# Fitting a minibinder to a DUF600 family protein

A methionine, followed along its strand by a serine and two glycines, marked the site on the target, a DUF600 family protein from Sphingorhabdus. Helices and loops surrounded this strand, and a 74-residue minibinder lay against it.

Target sequence: MATEEMGKLLNQIGQLVAKTLGKVPDDVFVFIQAADQMSGGAIFENLPEQVIYHDFGHDVHDTILELWDAAPADKKWSMLLYDIKDGRFDVEFIYTDDLEDEWDSLDYRQDALRARYGDKPVIYPPMYDGDWHEITENDLSGDANPAT

Starting binder: MNSFVTADGRYTAQIVRDGDEILLRVTDEDGETLYSRPLSVPDDFDPDDPDLPLRFEFELVDGELQVTVFYVRR

Computed backbone of the complex, before any changes:
């Protein structure tokens, strides 16, 4: 059944997250996005003084897409909040039909991070240490298709 | 080398090979690197493939540029 298949796929996602981190994950938040044939997101590892950002391993995307495909056509989700703690996972689906017309996944991600970790710093991959300049919201309108 | 330029032309994202690593590199209009990180890719990944199965979204969060990487299948 679809629910049984989705449970199996959710477990597989946890196994692939463990593979990406190279350890048994504990106190980890995975922010997952999906649509028809598109998958993305981030892994956040909670540590005593900081939260570490990790990219997805390349091999988790097919499992996420299978999970998305398994959802009923009238109940597709756009984002999935996936928490790993004490050897278990808990999930919250954010369904496409519940989203506003101009929703922004990073708003949801930042809200989820704040709810879990408050003001704890999130450490992203190192920025190059050059002259810093402020990047405005107008700078962030592009869809990121690769170009050559 | 594949690249993506933001709609206002101010920032460029590139997928580059640096030794054994595949990097996402973001540069400003003067060519200065703002952001760089390695990506997990399959062993047969070719960053010069014109049909690269990746997309990127850029977002400013608390004054810092964040880049979300999407895998796209046909």
């Amino acid at each position: 059944m679809a629910t049984e298949e989705m449970g199996k796929l959710l477990n597989q996602i946890g196994q692939l997250v463990a593979k990406t981190l190279g350890k048994v994950p504990d106190d980890v938040f995975v922010f997952i996005q999906a649509a028809d044939q598109m998958s993305g997101g981030a892994i956040f590892e909670n540590l005593p003084e900081q939260v570490i950002y990790h990219d997805f391993g390349h091999d988790v995307h097919d499992t996420i897409l299978e999970l998305w495909d398994a959802a009923p056509a009238d109940k597709k989700w756009s984002m999935l909040l996936y928490d790993i703690k004490d050897g278990r996972f808990d999930v919250e689906f954010i369904y496409t039909d519940d989203l506003e017309d101009e929703w922004d996944s990073l708003d949801y991600r930042q809200d989820a991070l704040r709810a879990r970790y408050g003001d704890k710093p999130v450490i992203y991959p190192p920025m190059y240490d050059g002259d810093w300049h402020e990047i405005t919201e107008n700078d962030l309108s592009g869809d990121a298709n690769p170009a050559t | 080398m594949n690249s993506f330029v933001t709609a206002d032309g101010r920032y460029t994202a590139q997928i580059v090979r640096d030794g054994d690593e595949i990097l996402l590199r973001v540069t400003d209009e003067d060519g200065e690197t703002l952001y760089s990180r390695p990506l997990s890719v399959p062993d047969d990944f070719d960053p010069d493939d014109p049909d690269l199965p990746l997309r990127f979204e850029f977002e400013l969060v608390d004054g810092e540029l964040q880049v979300t990487v999407f895998y796209v299948r046909r």

Structures and effects on binding were all computed, and none was measured.

The binder's sixth strand paired with the target through backbone hydrogen bonds, Y71 to target S39 and the adjoining loop residue R73 to target Q37. Each candidate was made from the working design, the best so far, and compared with it. All changes refer to the binder.

## 1. S36→E + E57→Q + E64→Q

On strand 4, S36 grazed target P126, while E57 on strand 5 grazed target S105, G142 and A144. E64 on strand 6 had no lasting partner.

The variant was predicted to be an improved binder and became the working design. E36 made no stable contact, Q57 brushed target G142, and Q64 brushed target V122, Y124 and W132. Binder F58 also settled against target L140. Shedding one net negative charge may have suited this acidic target, but no single change could be credited.

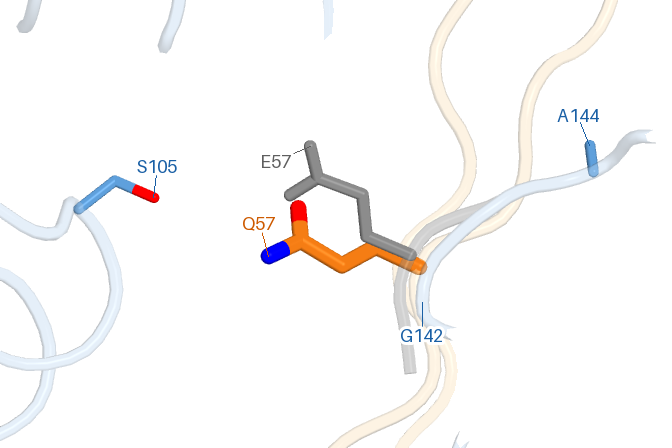
E57→Q near target S105, G142 and A144, with the old side chain gray, the new one orange and target residues blue. In every panel, a dashed line is a polar contact in that particular model; the text goes by what most predictions agree on, which may be fewer bonds.

## 2. Y71→N

Y71, on strand 6, rested against target H61 and L65 while its backbone bonded to target S39.

The change was predicted to hinder binding severely, and no reliable complex emerged. Asparagine could in principle make the same backbone bond, so the likely loss was the broad ring covering the target's helix.

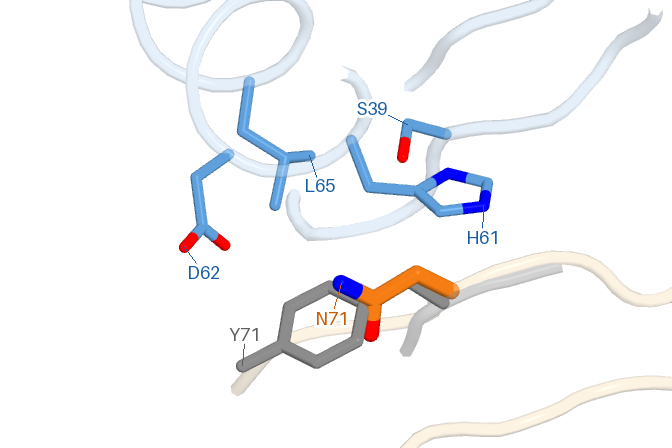
Y71→N with target S39, H61, D62 and L65.

## 3. L34→V + L60→K + R73→M

L34 on strand 4 leaned on target W132, and L60 on strand 5 on target I135 and T136. R73 hydrogen-bonded to target Q37, lay against it and target L65, and formed a salt bridge with target D69.

The expected effect on affinity was strongly detrimental, and the binder could not be placed with confidence. Methionine cannot make a salt bridge, valine has less reach than leucine, and lysine brings charge to a nonpolar contact. Any of these could have mattered.

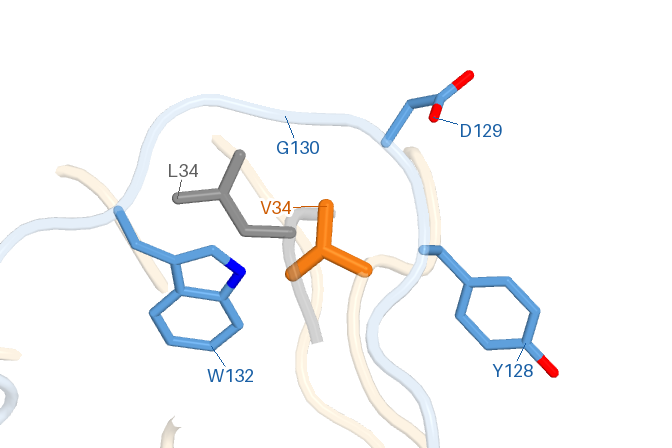
L34→V with target Y128, D129, G130 and W132.

## 4. Y35→E

Y35, on strand 4, lay against target P125.

When this change was introduced, predicted binding improved, and it was kept. E35 still met P125, but the binder shifted. Binder Q57 gained a hydrogen bond to target S105, the backbone of V41 bonded to target H58, and Y11 reached target L140. Contacts with target A144 and A147 disappeared, as did a close approach between like charges, binder D8 and target D139. The benefit probably came from this repositioning.

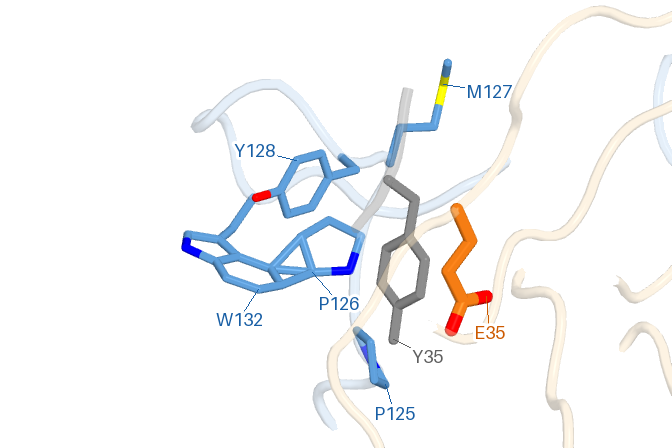
Y35→E with target P125, P126, M127, Y128 and W132.

## 5. L60→E + T68→D + V72→I

L60 touched target L140. On strand 6, T68 sat against target G41 and hydrogen-bonded to target R109, while V72 touched target M38.

The predicted call was reduced binding. In a shifted pose, E60 met target I135, D68 formed a salt bridge with R109, and I72 stayed on M38. Hydrogen bonds from binder Q57 to target S105 and binder Q66 to R109 were lost. The new acids were plausible culprits, though this candidate could not separate the changes.

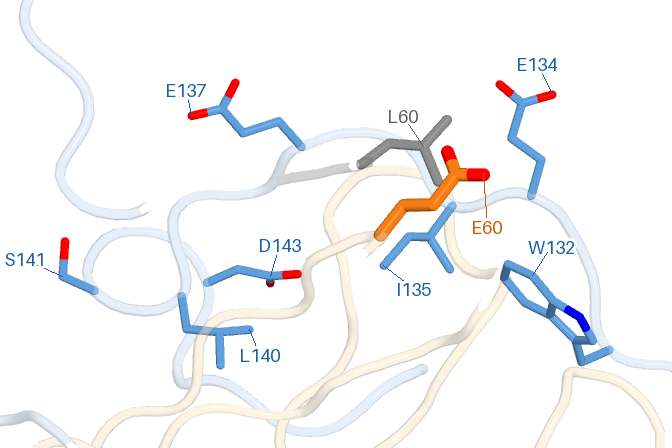
L60→E with target W132, I135, E137 and L140 among its neighbours.

## 6. V5→R + R10→E + Q57→H

V5 on strand 1 had no regular partner, and loop residue R10 skimmed target L140 and S141. Q57 bonded to target S105 and rested on target L106.

The variant behaved in the prediction as a badly compromised binder. The pose moved, R5 only skimmed target D139, and neither E10 nor H57 held a contact. Histidine may have lacked glutamine's reach, but the charge changes could also have been responsible.

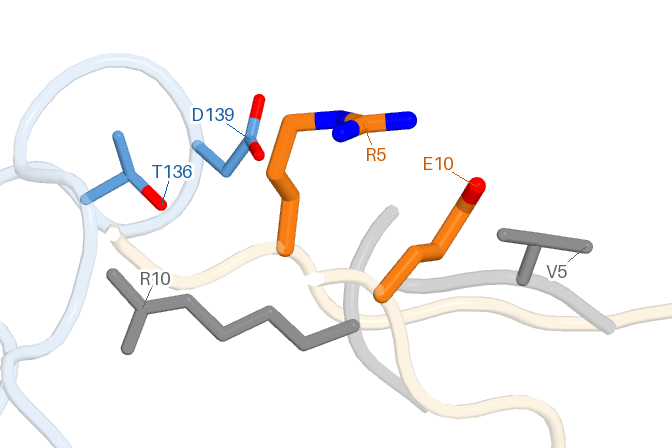
R10→E and V5→R near target T136 and D139, with the old binder laid onto the new pose.

## 7. M1→P + I15→V + F58→I

Neither M1 at the chain's start nor I15 on strand 2 engaged the target. F58, on strand 5, grazed target A144.

These changes were predicted to help binding greatly, and all entered the working design. None of the new side chains held a target contact. The binder shifted, and R73 regained a salt bridge with target D62 that the starting design had made, while binder V41, L60 and V61 lost contacts. The contacts did not explain so large a gain. Valine and isoleucine favor strands, so an effect on the binder's own sheet was possible.

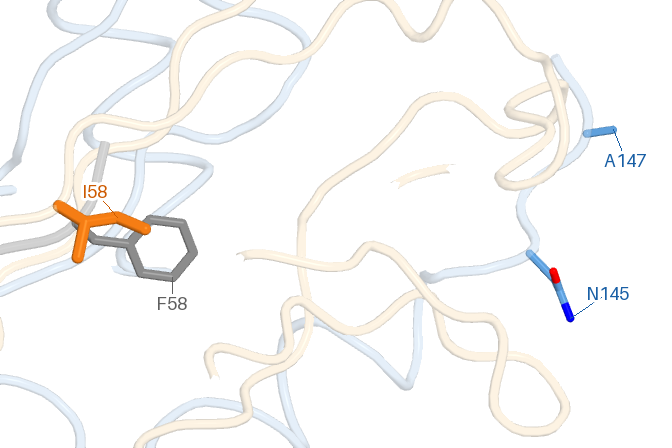
F58→I near target N145 and A147.

## 8. D20→E + Q66→R + F70→Y

Loop residue D20 had no target partner. On strand 6, Q66 hydrogen-bonded to target R109 and Y124, and F70 covered target Q33, M38, S39 and G40.

The expected effect on affinity was highly detrimental, with no trustworthy pose. Arginine at 66 would have faced the like charge of R109, and tyrosine at 70 might have buried a hydroxyl without a partner. Neither explanation was tested in isolation.

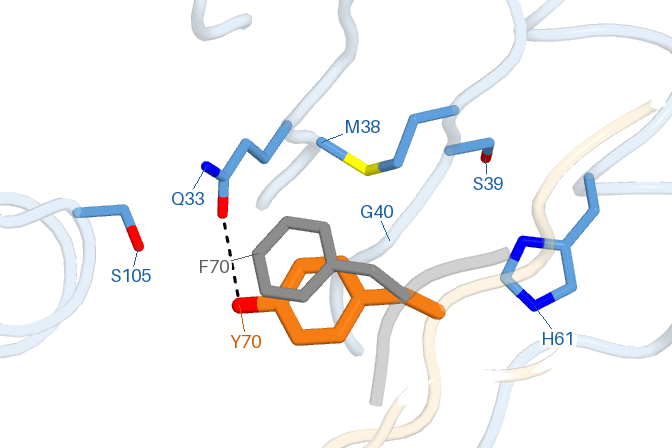
F70→Y with target Q33, M38, S39, G40, H61 and S105.

## 9. D20→G + D43→F + D44→E

All three aspartates sat in binder loops, with no lasting hold on the target.

With these changes, predicted binding declined sharply, and no dependable complex formed. Lost contacts could not account for this. Aspartates often stabilize turns by bonding to nearby backbone, so the loops' shapes may have suffered.

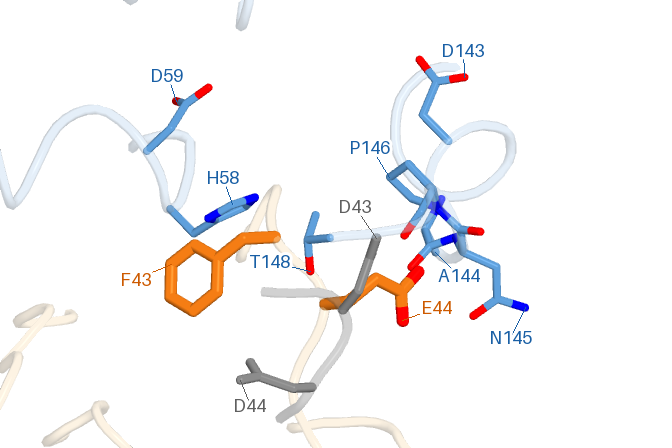
D43→F and D44→E near target H58, D59 and residues of the target's tail, with the variant laid onto the earlier pose.

## 10. T68→D

T68 lay against target G41 and hydrogen-bonded to target R109.

The predicted call was greatly reduced binding. D68 again formed a salt bridge with R109, but it left G41, the pose shifted, and binder V72 came off target M38. Threonine suits a strand and offers a methyl group for packing, whereas aspartate is costly to shield from water. The salt bridge apparently did not repay those costs, here or in candidate 5.

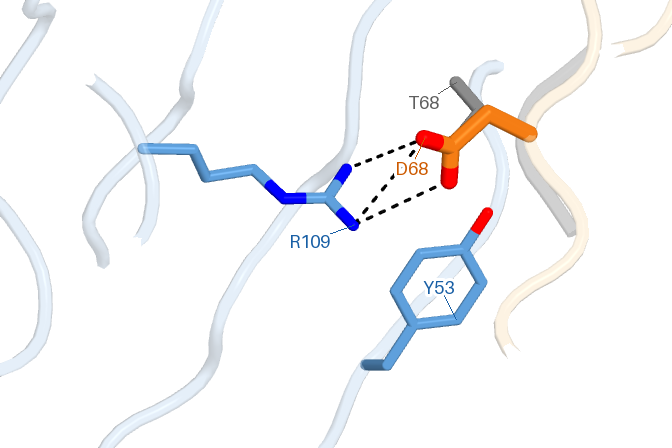
T68→D with target Y53 and R109, with the old binder laid onto the new pose.

## 11. V72→I

V72, at the end of strand 6, rested on target M38.

The variant was predicted to be roughly equivalent to the working design, which was retained. I72 kept the M38 contact, suggesting room for either branched, nonpolar side chain. The links from binder Q57 to target S105 and binder R73 to target D62 vanished, so neither seemed essential.

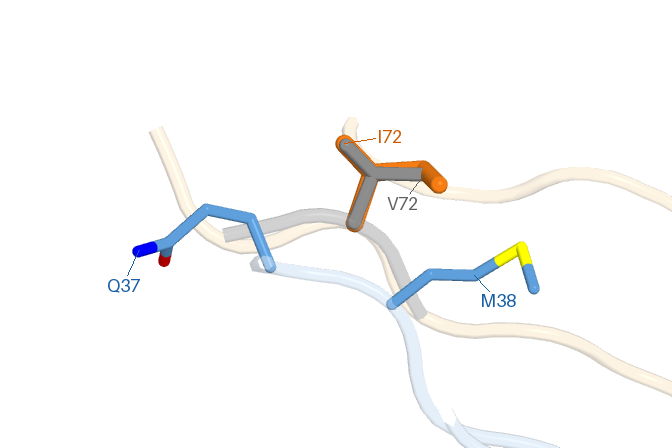
V72→I with target Q37 and M38.

## 12. D43→F

Loop residue D43 made no regular contact with the target.

For this binder, the change was predicted to hinder binding greatly. F43 found no partner either, but the pose shifted, bringing binder L23, E36 and P38 to target Y128. The contacts offered no clear explanation, although a disturbed loop would also fit candidate 9.

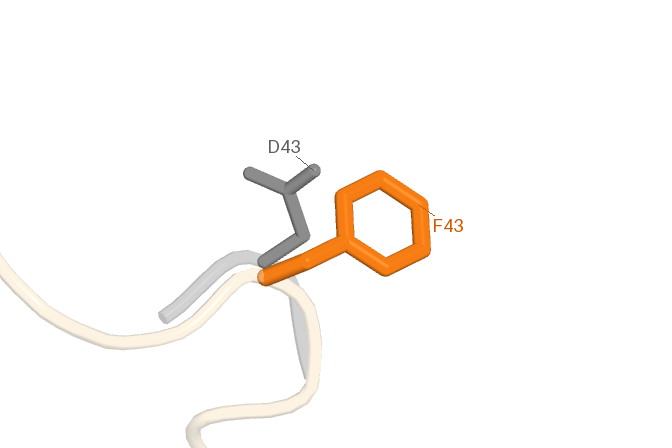
D43→F, with the old binder laid onto the new pose and no target residue near enough to draw.

## 13. L23→I

L23, on strand 3, had no steady partner on the target.

Essentially no effect on affinity was expected, and the change was not kept. In a shifted pose, I23 reached target Y128, while binder R73 lost its bridge to target D62. A similarly sized nonpolar residue seemed acceptable, but the added contact brought no evident benefit.

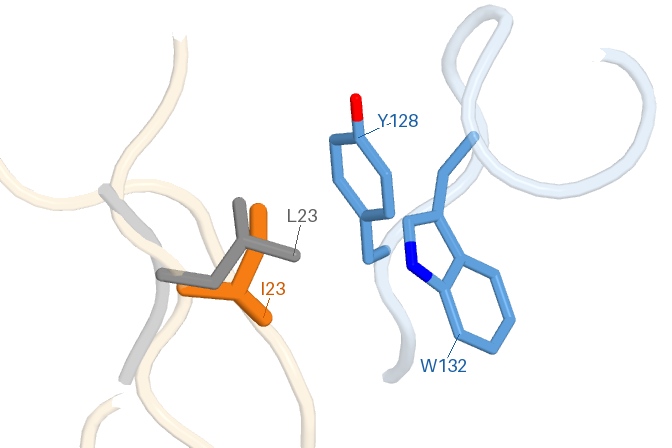
L23→I with target Y128 and W132.

## 14. L23→A + P42→G + D43→H

L23 and D43 did not engage the target, while loop residue P42 rested on target H58.

When these changes were introduced, predicted binding fell steeply. No new residue held a contact, and in the shifted pose binder S40 lost both its packing on target G57 and its bond to the backbone of H58. Replacing rigid proline with flexible glycine may have loosened the loop, though the other two changes remained suspects.

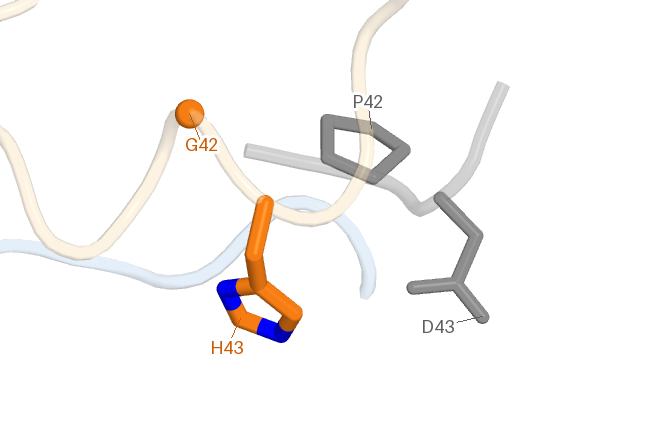
D43→H and P42→G, with the old binder laid onto the new pose and no target residue within drawing range.

## 15. L65→F

Binder L65, on strand 6, only brushed target Y124.

The predicted call was much weaker binding. F65 packed against target M127 and I135, and binder R73 lost its bridge to target D62. That bridge had also gone in neutral candidates, so the contacts left the drop unexplained. The larger ring may have strained the local packing.

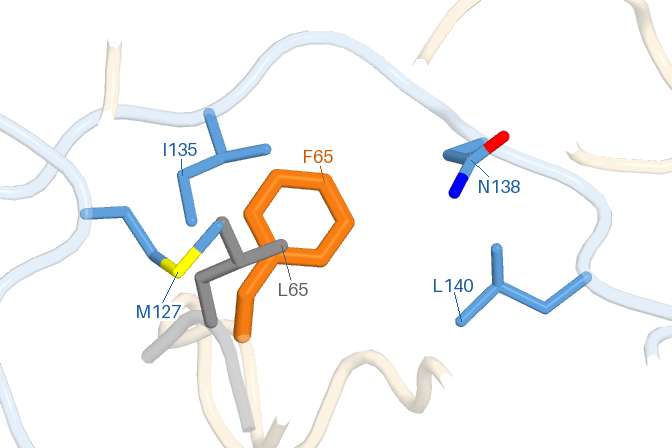
Binder L65→F with target M127, I135, N138 and L140.

## 16. L39→Y + Q57→F + Q66→L

Loop residue L39 skimmed target D55. Q57 bonded to target S105 and touched target L106, while Q66 bonded to target R109 and Y124.

The variant was predicted to be a severely compromised binder, without a credible pose. Phenylalanine and leucine cannot replace glutamine's side-chain hydrogen bonds, which may have left polar target groups unpaired. The added bulk at 39 could also have contributed.

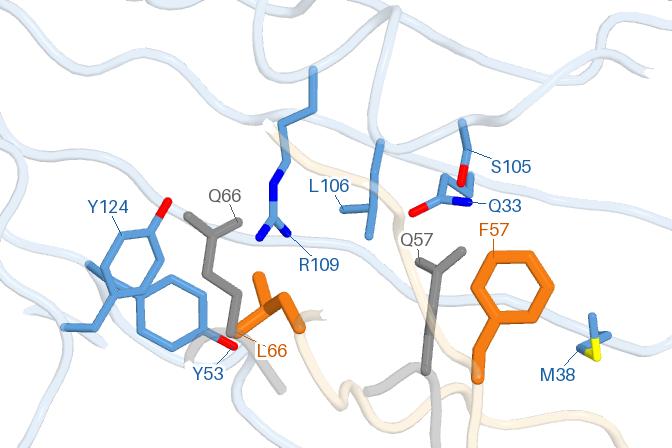
Q66→L and Q57→F with target Y53, S105, L106, R109 and Y124 among their neighbours, with the variant laid onto the earlier pose.

## 17. S40→Y + L65→Y + F70→S

Loop residue S40 nestled against target G57 and H58, bonding to the latter's backbone. Binder L65 grazed target Y124, and F70 covered target Q33 and M38 through G40.

Together, the changes were predicted to hinder binding drastically, and the binder's placement was uncertain. Tyrosine was probably too large at 40 or 65, and serine too small to fill the space at 70, but their shares were unknown.

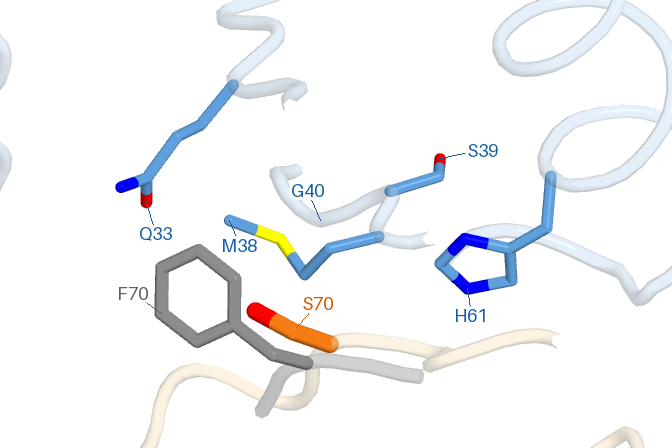
F70→S with target Q33, M38, S39, G40 and H61.

## 18. F70→D

F70 spread its ring over target Q33, M38, S39 and G40.

The expected effect on affinity was severely detrimental, and no convincing complex remained. Glycine leaves an open space on a strand that a neighbouring ring can fill. Aspartate probably left that space empty and added an unpaired charge.

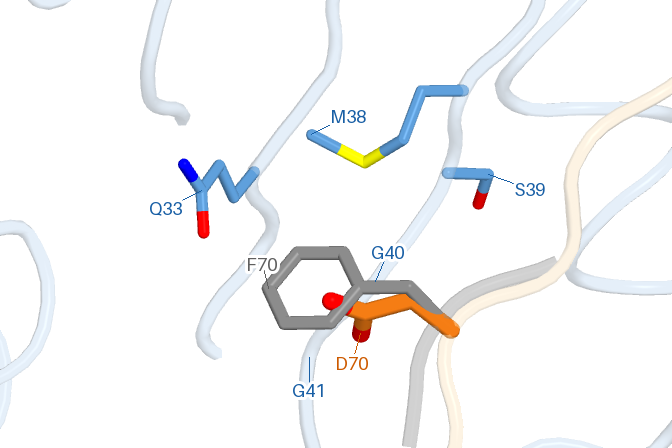
F70→D with target Q33, M38, S39, G40 and G41.

## What the target wanted

Candidate 7 was the best overall, with a confidently modelled interface and far better predicted binding than the start. It carried M1→P + I15→V + Y35→E + S36→E + E57→Q + F58→I + E64→Q.

Final binder: PNSFVTADGRYTAQVVRDGDEILLRVTDEDGETLEERPLSVPDDFDPDDPDLPLRFQIELVDGQLQVTVFYVRR

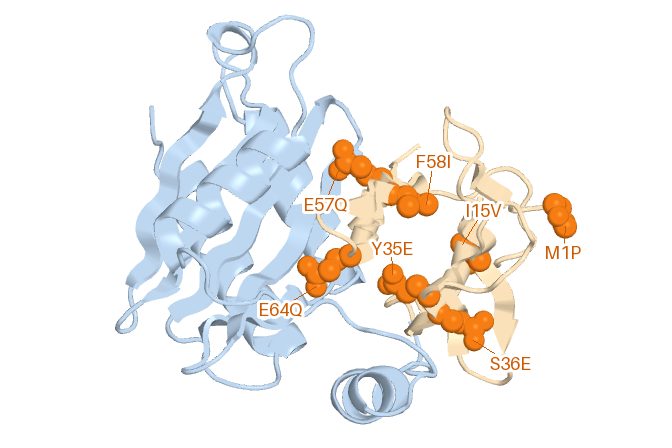
The final complex, with the target pale blue, the binder pale orange and side chains that differ from the start as orange spheres.

The predictions favored a binder strand paired with target Q37 through S39. Its best-supported side chains were phenylalanine at 70 over target M38 and G40, tyrosine at 71 against target H61, and threonine at 68 by target G41 and R109. Valine or isoleucine served at 72.

Support for the surrounding positions was less direct. The favored design kept glutamine at 66 for target R109 and Y124 and at 57 for target S105. Its arginines at 73 and 37 met target D62 and D69, and target D55, respectively. A small S40 and rigid P42 fitted against target H58.

The predictions disfavored small polar residues at 70 or 71, aspartate at 68, and phenylalanine at 43 or 65. A new salt bridge or extra packing did not ensure better predicted binding, and the largest gain came from residues with no lasting target contact.